# Shaping a minibinder against a helix-turn-helix regulator

The target is a helix-turn-helix transcriptional regulator from Cellvibrionaceae, or possibly one domain of it.

Target sequence: MNFIERIKELCRLEDLSREDFAEMCGMRYTRINNVLNSRGHIRIDELEQIGNAFPEYKHWIVFGVELPEAGQISPMTKHESGNSH

Starting minibinder, 93 residues: PLKKSELIKILKTYVQSTEELLDEYGDDDDAAALFLKWAKEAFAALAKLADEIDEEDEEEDDDENGGSASAALRKYLKKFKKYIKKLEKAINN

Predicted structure:
């Protein structure tokens, strides 16, 4: 259970294409596609860019943990408590 | 507010995840430095939420990055484990 799998799950839950995800993170599509297809290790500056693009998910992405008291949640929790009327 | 048992669960998850990251990326000092940065952020937030978790961070006498970022992260993980043990002791009393 690593952060690559959590990034894929983030894209699925947020209905983001890999192109949309790359644009939000300020990364090239080909770079994102290679990382998610296991064609190389993600670079640390890239992981930091992802965390900066999704500041409320960064701990969940990297550590797989939620701490709502510090503003750290998961996309699943946001969707469940995002609260339809 | 968070209960001590909930704080222990959260801390254990952070520690376990950090150990897994060190196992995979432990030879990458830049990776370890980023994980430490965000682990410290989580620790500071947890300490603010529960006073008996953080007693002033007075055991940071090796803040000079004792050599490598991997070594610093392992030291921080030891602080997490020590903190977990403090919480377990408080719950049992």
């Amino acid at each position: 259970m690593n952060f690559i799998e959590r990034i894929k799950e983030l894209c699925r839950l947020e209905d983001l294409s890999r192109e949309d995800f790359a644009e939000m993170c300020g990364m090239r599509y080909t770079r994102i596609n290679n990382v998610l297809n296991s064609r190389g290790h993600i670079r640390i500056d890239e992981l930091e860019q992802i965390g900066n693009a999704f500041p409320e998910y960064k701990h969940w992405i990297v550590f797989g943990v939620e701490l709502p008291e510090a503003g750290q949640i998961s996309p699943m929790t946001k969707h469940e408590s995002g609260n339809s009327h | 507010p968070l209960k001590k048992s909930e704080l222990i669960k959260i801390l254990k998850t952070y520690v376990q995840s950090t150990e897994e990251l060190l196992d995979e990326y432990g030879d990458d000092d830049d990776a370890a430095a980023l994980f430490l940065k965000w682990a410290k952020e989580a620790f500071a937030a947890l300490a603010k939420l529960a006073d008996e978790i953080d007693e002033e961070d007075e055991e940071e006498d090796d803040d000079e990055n004792g050599g490598s970022a991997s070594a610093a992260l392992r030291k921080y993980l030891k602080k997490f484990k020590k903190y977990i043990k403090k919480l377990e002791k408080a719950i049992n009393n």

The site on the target combines hydrophobic helix residues (Phe3, Ile44, Leu47, Val62, Phe63), polar neighbors (Glu48, Lys58, His59) and a loop carrying Val65, Leu67 and Glu69. Nothing here is measured in a lab: every structure and outcome is a computer prediction.

Each mutant is built on the best design so far and compared with it. Residues below belong to the binder unless marked as the target's.

## The two contacting helices

In which direction do Ser17Asp, Leu21Ile and Phe35Met push binding? Ser17 hydrogen-bonds to the backbone of target Phe63, while Leu21 on helix 1 and Phe35 on helix 2 both lean on target Phe3 and Val62.

Sharply downward, the prediction says, with no reliable placement for the binder. Aspartate may be unable to replace serine's hydrogen bond, though either hydrophobic swap could also hurt.

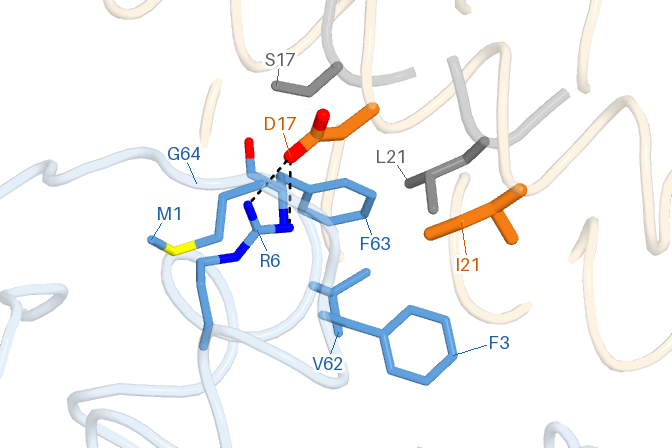
Ser17Asp and Leu21Ile, with old side chains in gray, new ones in orange, and target residues including Phe3, Val62 and Phe63 in blue. These views use one predicted model apiece and draw its polar contacts as dashes; the text follows the consensus of the predictions, so the two can differ.

How would Leu2Ile and Leu34Lys change the interaction? Leu2, in the opening loop, grazes target Glu69, and Leu34, on helix 2, covers target Ile44, Leu47 and Glu48.

They are predicted to change it little, and neither is kept. Ile2 rests against target Glu69. Lys34 leaves target Leu47 and forms a salt bridge to target Glu48 as Lys37 loses its own, so one charge pair may simply replace another.

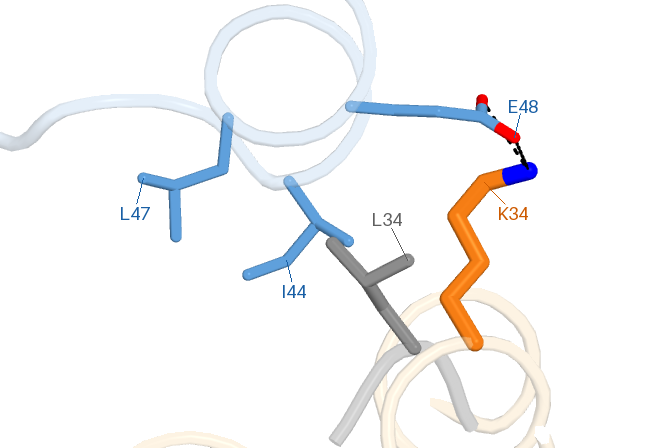
Leu34Lys beside target Ile44, Leu47 and Glu48.

Are Tyr14Asn, Thr18Val and Ala31Val likely to make the binder stickier? Tyr14, on helix 1, hydrogen-bonds to target His59 and lies against target Phe63 and Val65. Thr18 and Ala31 only brush target Phe63 and Ile44, respectively.

No, it is expected to be far less sticky, and no convincing complex emerges. Asparagine probably lacks tyrosine's reach and surface, although the valines may also crowd the interface.

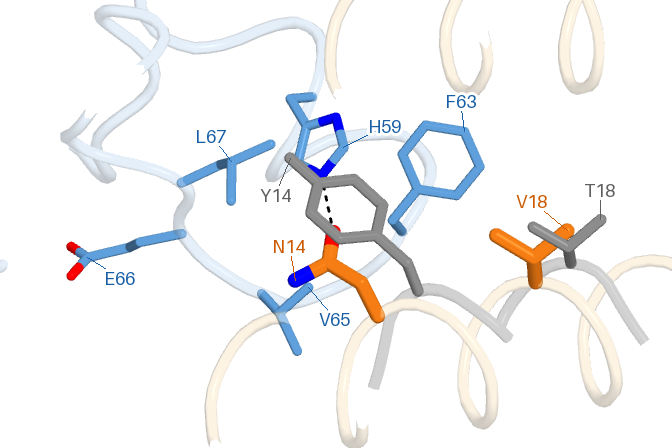
Tyr14Asn and Thr18Val near target His59, Phe63 and Val65.

What do Ile10Thr and Thr13Gln do to affinity? On helix 1, Ile10 touches target Leu67 and Thr13 touches target Val65.

They raise predicted affinity, and both carry forward. Thr10 only skims the target loop, while Gln13 holds the contact with target Val65. Polar side chains may suit this edge, and glutamine generally favors a helix more than threonine does.

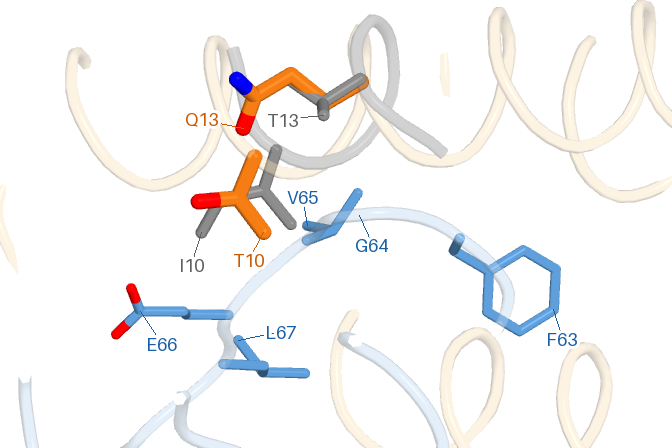
Ile10Thr and Thr13Gln along target Val65, Glu66 and Leu67.

## The aromatic center and its flanks

How does a mutant with Ala39Tyr and Leu49Ile fare? On helix 2, Ala39 meets target Phe63 and Leu49 meets target Glu69.

It fares worse in the prediction and is dropped. Both positions keep their partners, but Phe35 loses target Phe3. Perhaps the bulky tyrosine displaces its neighbors.

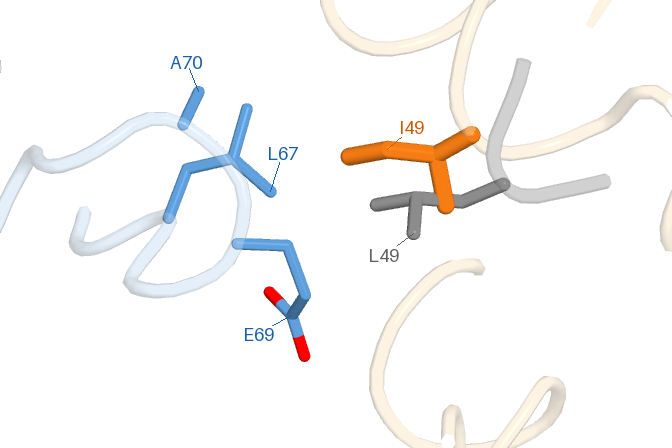
Leu49Ile next to target Leu67, Glu69 and Ala70.

Which way do Leu2Met and Trp38Tyr move binding? Leu2 now rests on target Glu69. Trp38, on helix 2, spreads across target Glu48, Gly51, Lys58, His59, Val62 and Phe63.

Upward, as modelled, and both are kept. Met2 stays on target Glu69. Tyr38 gives up target Glu48 and Gly51 but holds the rest, while Ala39 eases off target Phe63. The smaller ring may fit more comfortably, though methionine could share the credit.

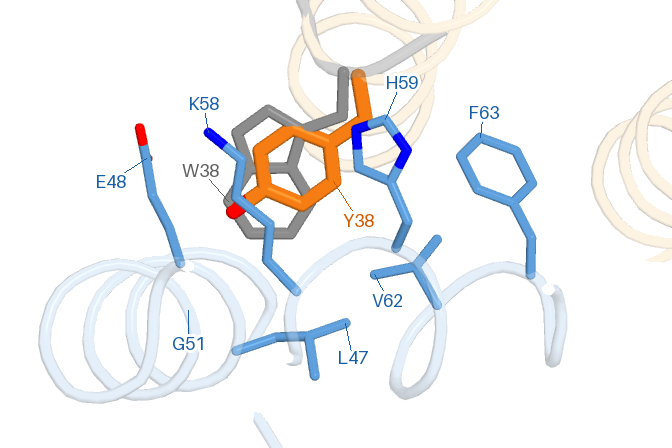
Trp38Tyr among target Glu48, Lys58, His59, Val62 and Phe63.

How would Leu34Lys and Tyr38Arg alter the interaction? Leu34 sits on target Ile44, Leu47 and Glu48, and Tyr38 on target Lys58, His59, Val62 and Phe63.

They are predicted to weaken it greatly, leaving no trustworthy binding arrangement. Since Leu34Lys is tolerated in an earlier mutant, suspicion falls on arginine, which removes a ring and brings positive charge near target Lys58.

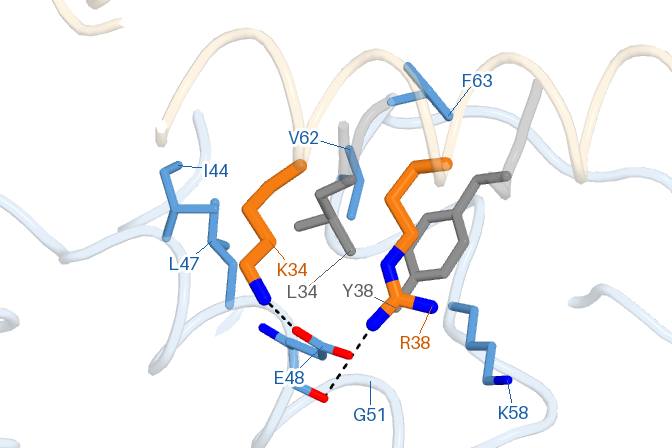
Tyr38Arg and Leu34Lys facing target Ile44, Glu48, Lys58 and Phe63.

Should Thr18Leu and Tyr25Val make the binder stickier? Along helix 1, Thr18 just reaches target Phe63, and Tyr25 lies against target Phe3.

No, it is computed to be less sticky. Leu18 makes fuller contact with target Phe63, but Val25 has no lasting partner. The lost aromatic contact may outweigh the gain.

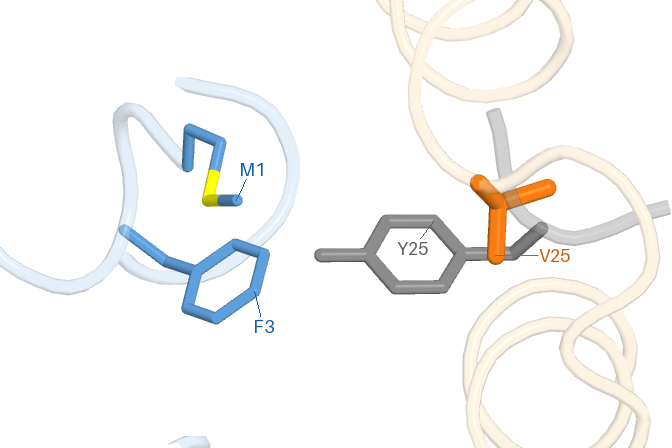
Tyr25Val near target Met1 and Phe3.

## The edge at target Glu69

What do Met2Tyr and Leu49Tyr do to affinity? Both existing side chains lean on target Glu69.

They lower modelled affinity. Both tyrosines still touch that glutamate, so the contacts do not explain the drop.

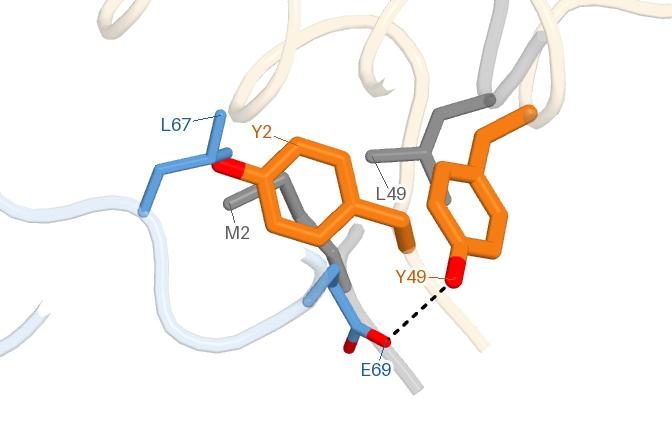
Leu49Tyr and Met2Tyr around target Leu67 and Glu69.

How does the combination of Leu49Gln, Asp54Ala and Ala69Asp fare? Leu49 contacts target Glu69, while Asp54 on helix 2 and Ala69 on helix 3 make no consistent contact with the target.

It fares better by prediction, and all three carry forward. The contacts are unchanged and offer no clear explanation. Glutamine may suit a charged neighbor, or the other mutations may help the binder's fold.

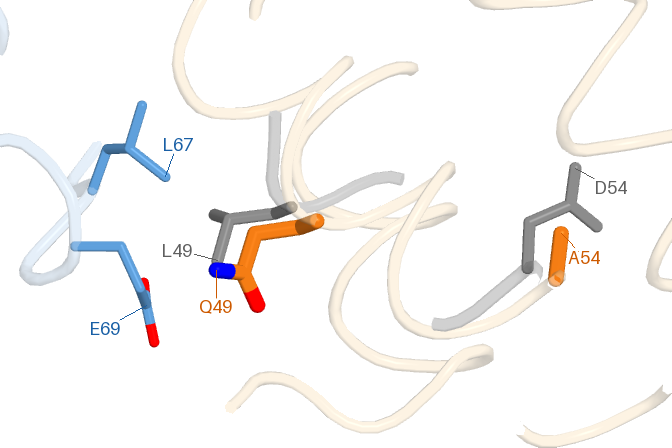
Leu49Gln and Asp54Ala, shown with target Leu67 and Glu69.

## Around target Phe63 and Ile44

In which direction do Ser17Ile and Gln49Asn push binding? Ser17 hydrogen-bonds to the backbone of target Phe63, and Gln49 rests on target Glu69.

Steeply downward, as computed. Ile17 touches target Phe63 without the hydrogen bond, the shorter Asn49 hardly reaches target Glu69, and Leu21 loses target Phe3. Both mutants lacking Ser17 do badly, suggesting that its small size and hydroxyl matter.

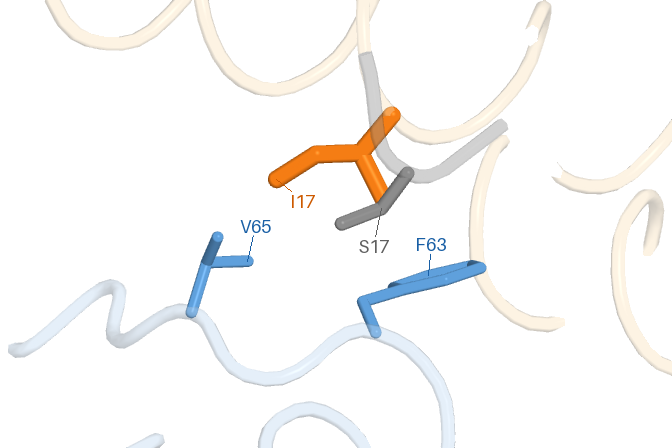
Ser17Ile beside target Phe63 and Val65.

How would Thr18Tyr and Leu34Val change the interaction? Thr18 grazes target Phe63, while Leu34 spans target Ile44, Leu47 and Glu48.

They are expected to weaken it severely. Tyr18 settles against target Phe63, and Val34 loses target Glu48. Target Ile44 trades Tyr25 and Ala31 for Ala33, and a backbone hydrogen bond between Tyr38 and target His59 disappears. Adding bulk to one helix while trimming the other may tilt the binder.

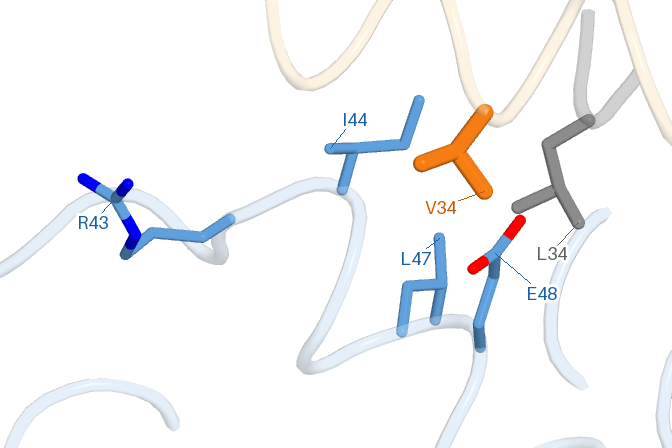
Leu34Val opposite target Ile44, Leu47 and Glu48.

Are Tyr14Leu and Tyr38Trp likely to give a stickier binder? Both tyrosines contact target His59 and Phe63, and Tyr14 also reaches target Val65 and Leu67.

No, the prediction is a much less sticky one. Leu14 retains only target Phe63. Trp38 gains target Leu47 and Glu48 but loses target His59, and Lys37's salt bridge breaks. Because earlier designs accommodate Trp38, losing Tyr14 is the likelier main cause.

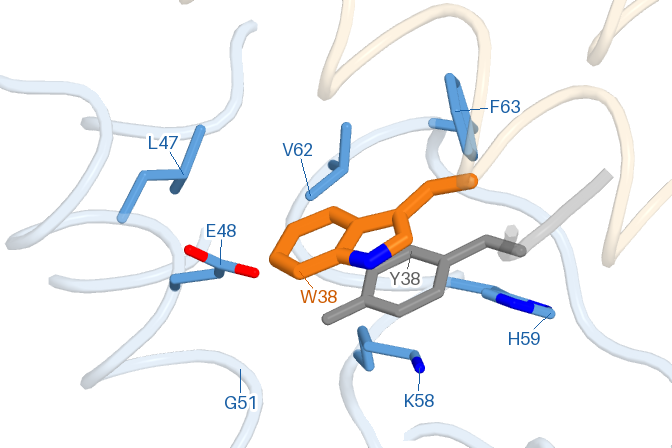
Tyr38Trp amid target Leu47, Glu48, His59 and Phe63.

What do Lys37Arg and Tyr38Glu do to affinity? Lys37 forms a salt bridge with target Glu48, and Tyr38 covers target Lys58, His59, Val62 and Phe63.

They lower predicted affinity. Arg37 preserves the bridge, and Glu38 keeps tyrosine's neighbors without its backbone hydrogen bond. Glu41 loses its salt bridge to target Lys58, and Leu34 leaves target Leu47. A carboxylate probably suits this partly hydrophobic patch poorly.

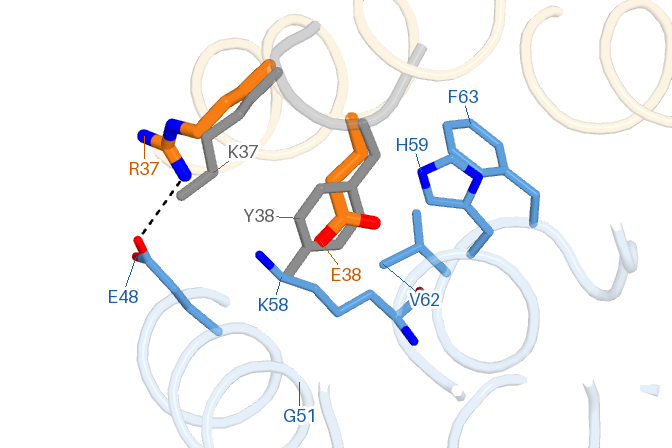
Tyr38Glu and Lys37Arg near target Glu48, Lys58 and His59.

How does a mutant with Tyr38Phe, Ala39Ser and Ala45Thr fare? Tyr38 occupies that same patch, Ala39 brushes target Phe63, and Ala45 skims target Leu67 and Ala70.

It is predicted to fare worse. Phe38 keeps the packing but loses the backbone hydrogen bond with target His59. Ser39 changes little, and Thr45 presses closer to the target loop. Tyrosine's hydroxyl may matter, though this mutant does not isolate it.

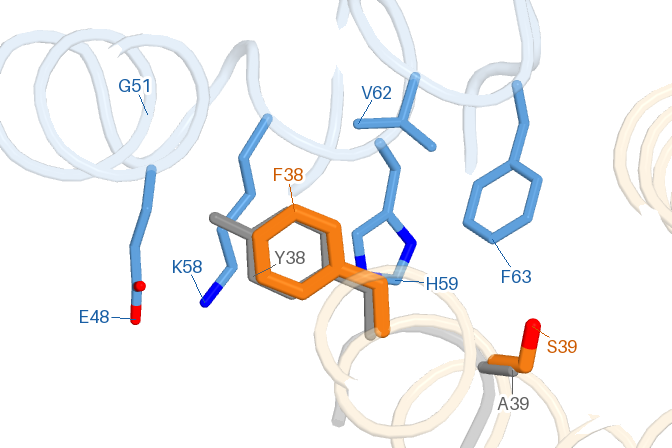
Tyr38Phe and Ala39Ser beside target His59, Val62 and Phe63.

## The binder's periphery

Which way do Pro1Ser and Leu73Ile move binding? Pro1 lightly touches target Glu69, while Leu73, on helix 3, has no regular partner on the target.

Upward in the prediction, and both are kept. Neither new residue holds a target contact, and Tyr25 loses one with target Ile44, so the contacts leave the gain unexplained.

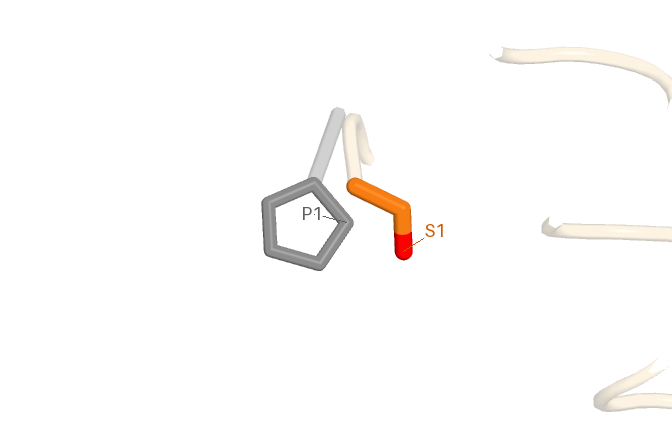
Pro1Ser, with no target residue close enough to draw.

## The whole interface

The best design overall carries Pro1Ser, Leu2Met, Ile10Thr, Thr13Gln, Trp38Tyr, Leu49Gln, Asp54Ala, Ala69Asp and Leu73Ile. It is predicted to bind far better than the start, with a confidently modelled interface.

Final sequence: SMKKSELIKTLKQYVQSTEELLDEYGDDDDAAALFLKYAKEAFAALAKQADEIAEEDEEEDDDENGGSDSAAIRKYLKKFKKYIKKLEKAINN

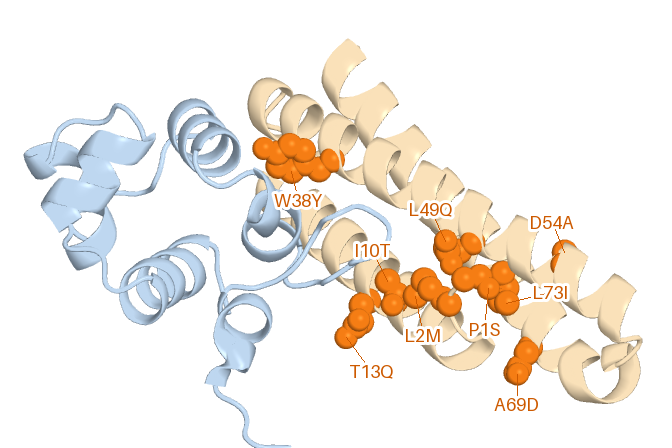
The final complex, with the target pale blue, the binder pale orange and side chains that differ from the start as orange spheres.

Because the mutations come in groups, preferences at single positions are inferences. The predictions favor a binder that surrounds target Phe63 with side chains that both pack and hydrogen-bond: tyrosines at 14 and 38, and a small serine at 17. Leu21, Tyr25 and Phe35 cover target Phe3, Leu34 covers target Ile44 and Leu47, and Lys37 and Glu41 pair with target Glu48 and Lys58, respectively. Along the target loop, the favored design uses Thr10 and the flexible Met2, Gln13 and Gln49, with Leu46 against target Leu67.

The predictions disfavor mutants that replace Ser17, shorten residues 14, 25 or 34, put a charge at 38, add bulk at 18 or 39, or place aromatic rings beside target Glu69.